User: A lone histidine sits among the acidic and basic side chains of a helical site on a coiled coil domain-containing protein from Rhodobacterales. I have that target and an antibody Fv to aim at it.

Target: MDNKQAYQEKLEAKLDEWHADIDKLRAKAEGAQADAKLTYEKNLKDLKEHRDKLEKELEKLRDTQTAAWHDIKRGADEAWDSMSKAMKDAYKRFT

Starting Fv: VH: QVQLVQSGAEVKKPGSSVKVSCKASGYTFSDHYMHWVRQAPGQGLEWIGYILLKRGVIEYNQKFKDKATITADESTNTAYMELSSLRSEDTAVYYCARLPFRSAYWGQGTLVTVSS VL: DIQMTQSPSTLSASVGDRVTITCSASSSVSRLHWYQQKPGKAPKLLIYTATNLASGVPARFSGSGSGTEFTLTISSLQPDDFATYYCHQDDFEPGTFGQGTKVEVK

Expert: That is His19. Residues marked HC or LC belong to the antibody's heavy or light chain, each numbered sequentially, and all others are the target's. Every structure and outcome here is computed, with nothing measured.

User: The first round swaps HC tyrosine 50 to phenylalanine and HC proline 100 to lysine. The originals graze Ala20 and Asp16, respectively. Is binding predicted to improve?

Expert: No, it is predicted to be far worse, with no reliable pose. Such faint contacts don't explain that, though the proline may shape its loop.

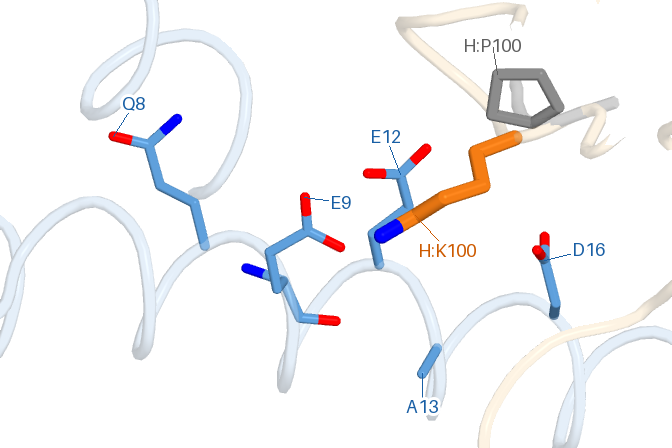
HC proline 100 to lysine is overlaid on the earlier pose near Glu12 and Asp16, with the old side chain gray, the new orange and target residues blue. The close-ups each come from a single predicted structure, whose polar contacts are dashed; only those that persist from model to model count as bonds in the text.

User: HC Tyr33 lies against Asp16 and Glu17, and LC Glu93 is near Asp23. Should we expect improvement from HC tyrosine 33 to phenylalanine with LC glutamate 93 to lysine?

Expert: Yes, a large one, and this becomes the running best. HC Phe33 rests on Asp16 and Ala20, while LC Lys93 contacts Asp23, with a backbone hydrogen bond. Removing repulsion between two acids plausibly helps, but neither swap is tested alone.

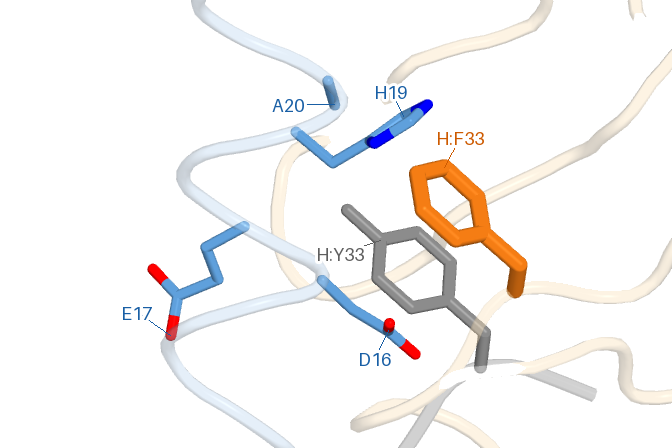
HC tyrosine 33 to phenylalanine appears beside Asp16, Glu17 and Ala20.

User: HC Phe101 covers Leu15, Glu55 and Leu58, and HC Arg102 forms salt bridges with Glu12 and Glu59. Is predicted binding tighter or looser with HC phenylalanine 101 to glutamate and HC arginine 102 to lysine?

Expert: Much looser, and the model cannot place the antibody confidently. An acid probably suits neither the leucines nor Glu55, and lysine offers fewer hydrogen bonds than arginine.

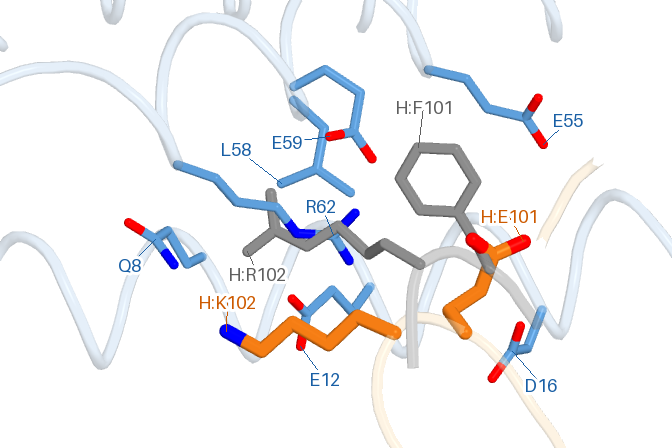
HC phenylalanine 101 to glutamate and HC arginine 102 to lysine are shown with Glu12, Glu55, Leu58 and Glu59.

User: What is your verdict on HC arginine 55 to serine with LC phenylalanine 92 to arginine? HC Arg55 touches Glu17 and pairs with Asp21, and LC Phe92 leans on Arg26.

Expert: A major hindrance, by prediction. The serine loses the Asp21 salt bridge, and the new arginine puts positive charge against Arg26. Either could be costly.

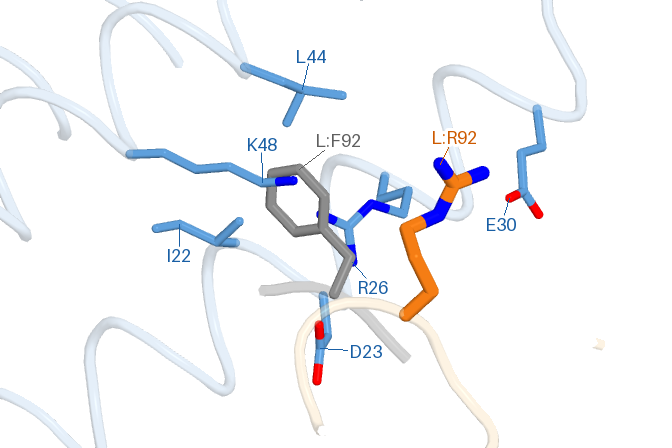
LC phenylalanine 92 to arginine is drawn near Asp23 and Arg26.

User: HC Phe33 sits on Asp16 and Ala20. LC Arg31 touches His19 and pairs with Glu55, close to Arg51. Would binding suffer with HC phenylalanine 33 to tryptophan and LC arginine 31 to lysine?

Expert: Yes, badly, in the prediction, and no dependable pose emerges. Tryptophan may be too bulky, or lysine may not reproduce arginine's fit.

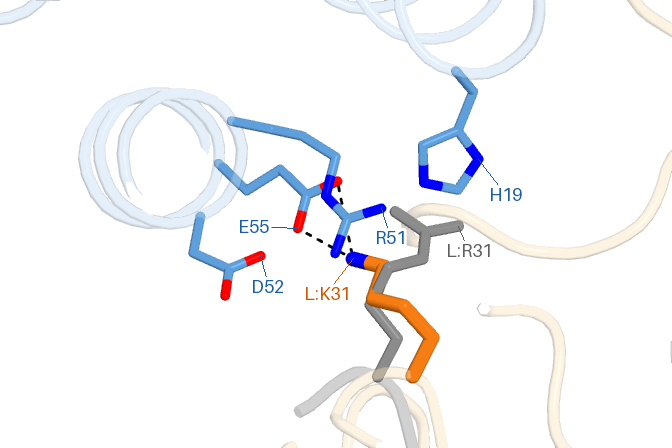
LC arginine 31 to lysine is shown among His19, Arg51 and Glu55.

User: Where do HC phenylalanine 101 to leucine, LC leucine 53 to tryptophan and LC phenylalanine 92 to methionine leave us? The originals meet the Leu15 and Leu58 patch, the edge of Arg62, and Arg26, respectively.

Expert: Behind the running best in predicted binding. HC Leu101 gains Glu12 but misses Leu58, LC Trp53 finds no lasting contact, and LC Met92 stays on Arg26. Leucine may cover the patch less fully than a ring.

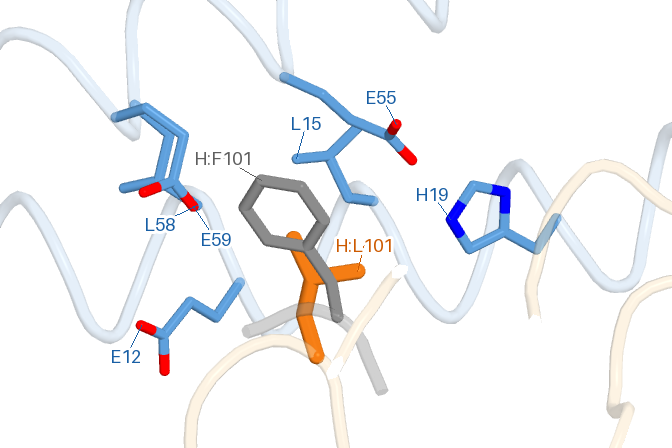
HC phenylalanine 101 to leucine appears with Leu15, Glu55 and Leu58.

User: HC Leu52 rests on Glu17, and LC Asn52 brushes Glu59. Does the Fv bind better with HC leucine 52 to aspartate and LC asparagine 52 to lysine?

Expert: No, it is modelled as about the same, so neither is kept. The aspartate brings like charge near Glu17, while the lysine lies along Glu59. Salt bridging between HC Arg98 and Glu9 returns, perhaps offsetting the repulsion.

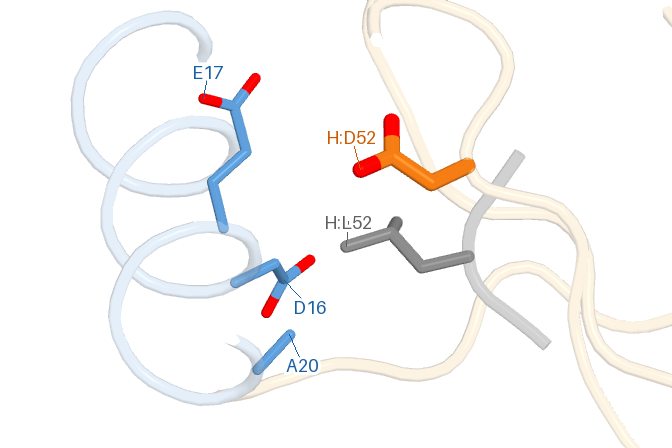
HC leucine 52 to aspartate is drawn beside Asp16 and Glu17.

User: HC Arg98 skims Glu12, LC Tyr48 hydrogen bonds to Glu59 and Arg62, and LC Phe92 touches Arg26. Should we expect gains from HC arginine 98 to serine, LC tyrosine 48 to phenylalanine and LC phenylalanine 92 to leucine?

Expert: No, expect a decline. The serine has no stable contact, and the leucine still meets Arg26. Lacking a hydroxyl, LC Phe48 loses both hydrogen bonds, a likely contributor.

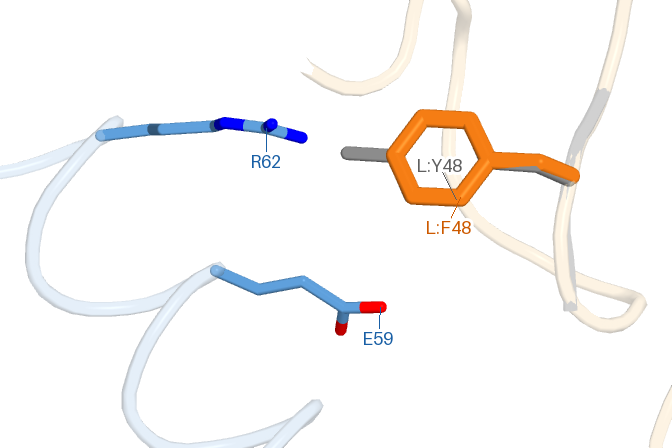
LC tyrosine 48 to phenylalanine is shown with Glu59 and Arg62.

User: Besides its salt bridges, HC Arg102 hydrogen bonds to Gln8 and the Leu58 backbone and lies against Arg62. Is HC arginine 102 to tyrosine alone tighter or looser?

Expert: Tighter, by prediction, making it the running best. Tyrosine hydrogen bonds to Glu12 and presses against Leu58 and Arg62. A neutral ring beside Arg62 may compensate for the lost salt bridges, though the contacts don't settle why it wins.

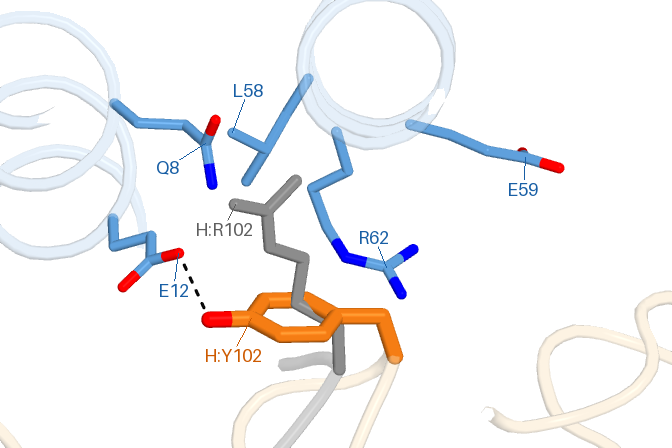
HC arginine 102 to tyrosine appears among Glu12, Leu58, Glu59 and Arg62.

User: LC Phe92 now touches Ile22, Arg26 and Lys48. Is LC phenylalanine 92 to tyrosine a help or a hindrance?

Expert: Neither, really, in the model, so phenylalanine stays. The ring keeps Ile22 and Arg26, leaves Lys48, and apparently gains nothing from its hydroxyl.

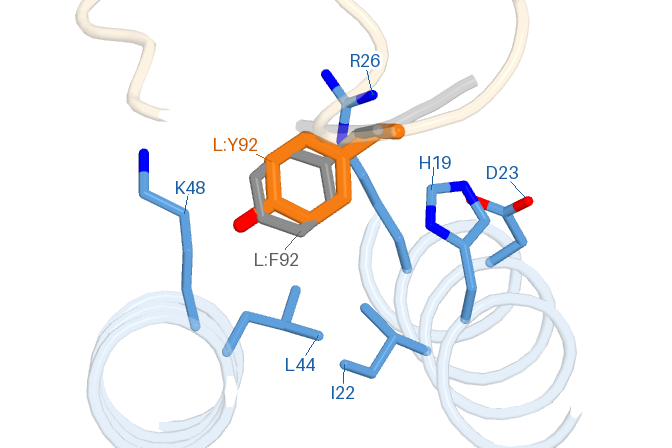
LC phenylalanine 92 to tyrosine is drawn with Ile22, Arg26 and Lys48.

User: LC Ser28 only just reaches Lys48. Would binding suffer with LC serine 28 to proline?

Expert: No, it is predicted to hold steady, and serine remains. Proline makes no consistent contact, so this position seems peripheral.

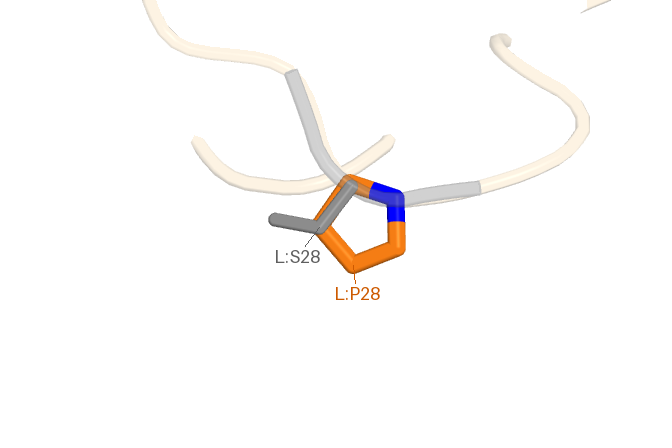
LC serine 28 to proline is shown with no target residue close enough to draw.

User: HC Phe33 spans Asp16, His19 and Ala20, HC Phe101 covers Glu55 and Leu58, and HC Tyr102 meets Glu12, Leu58 and Arg62. Where do we stand with HC phenylalanine 33 to tyrosine, HC phenylalanine 101 to glycine and HC tyrosine 102 to proline?

Expert: Far behind in predicted binding, with a shifted pose. HC Tyr33 keeps its contacts and adds a hydrogen bond to the Ala20 backbone, but the glycine hardly reaches Glu55 and the proline abandons Glu12. Stripping two rings from CDR-H3 is the likelier cause.

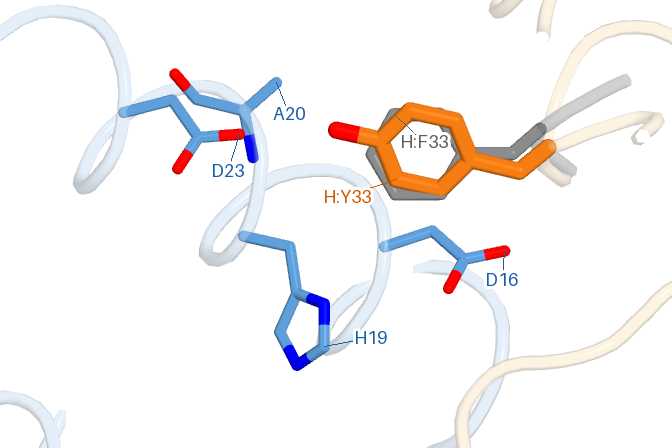
HC phenylalanine 33 to tyrosine appears beside Asp16, His19 and Ala20.

User: Is binding better with HC histidine 32 to arginine, HC tyrosine 102 to arginine and LC aspartate 91 to glutamate? The histidine hydrogen bonds to Asp16, the tyrosine to Glu12, and the aspartate pairs with Lys48 and Arg51 near Asp52.

Expert: Yes, it is predicted to be better, and all three enter the running best. HC Arg32 forms salt bridges with Glu12 and Asp16, and HC Arg102 regains its own. LC Glu91 trades its salt bridges and the Asp52 repulsion for a backbone hydrogen bond with Arg26. Since tyrosine beats arginine at HC 102 in the single swap, the gain may come from the other two.

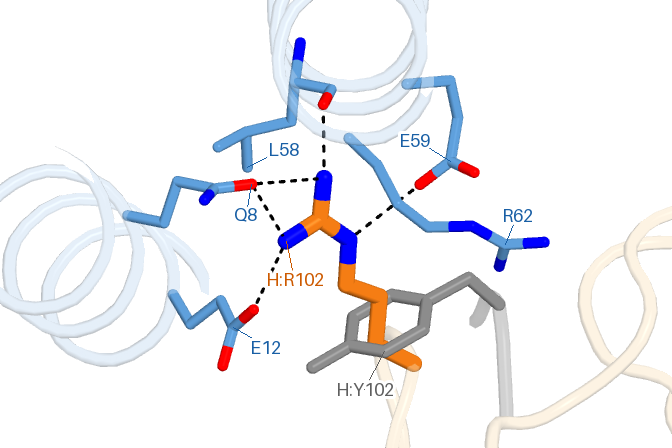
HC tyrosine 102 to arginine is drawn with Gln8, Glu12, Glu59 and Arg62.

User: HC Arg32 holds Glu12 and Asp16, LC Ser30 hydrogen bonds to Lys48, and LC Arg31 pairs with Glu55. Should we expect improvement from HC arginine 32 to histidine, LC serine 30 to aspartate and LC arginine 31 to glycine?

Expert: No, expect a steep decline, without a trustworthy pose. Earlier designs dock with HC His32, so the LC swaps, or the combination, are more suspect.

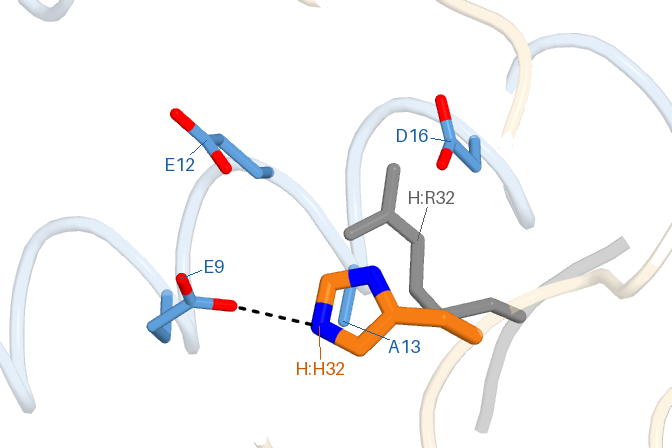
HC arginine 32 to histidine is shown near Glu12, Ala13 and Asp16.

User: HC Val57 grazes Ala20, and LC Asn52 now rests on Glu59. Are HC valine 57 to isoleucine and LC asparagine 52 to lysine tighter or looser together?

Expert: Looser, by prediction. Isoleucine settles on Ala20 and lysine stays on Glu59, while HC Arg102 loses its hydrogen bond to Gln8. These small changes don't clearly explain the drop.

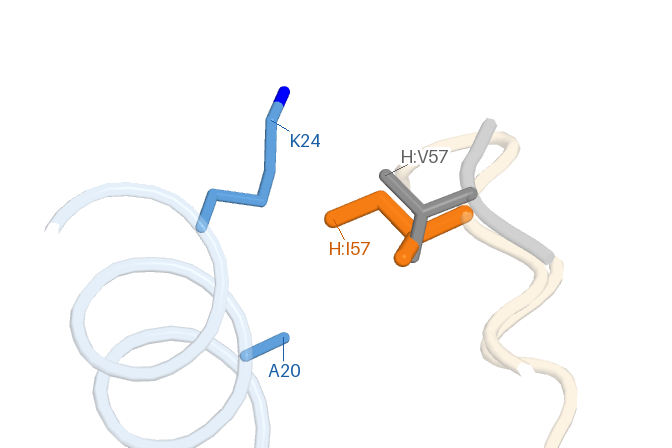
HC valine 57 to isoleucine appears with Ala20 and Lys24.

User: Which design comes out best overall?

Expert: The one carrying HC Arg32, HC Phe33, LC Glu91 and LC Lys93. It has a confidently modelled interface and is predicted to bind far better than the start.

Final Fv: VH: QVQLVQSGAEVKKPGSSVKVSCKASGYTFSDRFMHWVRQAPGQGLEWIGYILLKRGVIEYNQKFKDKATITADESTNTAYMELSSLRSEDTAVYYCARLPFRSAYWGQGTLVTVSS VL: DIQMTQSPSTLSASVGDRVTITCSASSSVSRLHWYQQKPGKAPKLLIYTATNLASGVPARFSGSGSGTEFTLTISSLQPDDFATYYCHQDEFKPGTFGQGTKVEVK

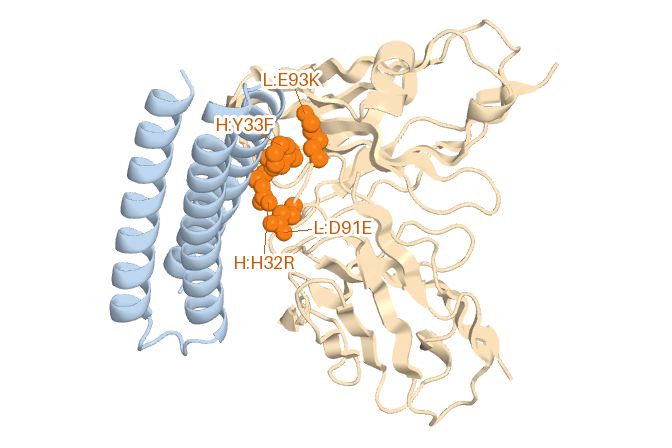
The final complex shows the target in pale blue and the Fv in pale orange, with side chains that differ from the start as orange spheres.

User: What does this target want from a binder?

Expert: The predictions favor positive side chains facing its acids: HC Arg32 at Glu12 and Asp16, HC Lys54 and HC Arg55 at Glu17, the latter also at Asp21, and LC Arg31 at Glu55. HC 102 takes arginine or tyrosine, both linking Glu12 to Leu58.

They also favor rings: HC Phe101 over Leu15 and Leu58, HC Phe33 beside His19 and Ala20, phenylalanine or tyrosine at LC 92 against Arg26, and LC Tyr48 with its hydroxyl at Glu59 and Arg62.

They argue against shrinking or charging HC 101, replacing HC Pro100 or LC Arg31, and putting a base against Arg26 or an acid beside Asp23. Most of this rests on combined swaps, so each individual preference is an inference.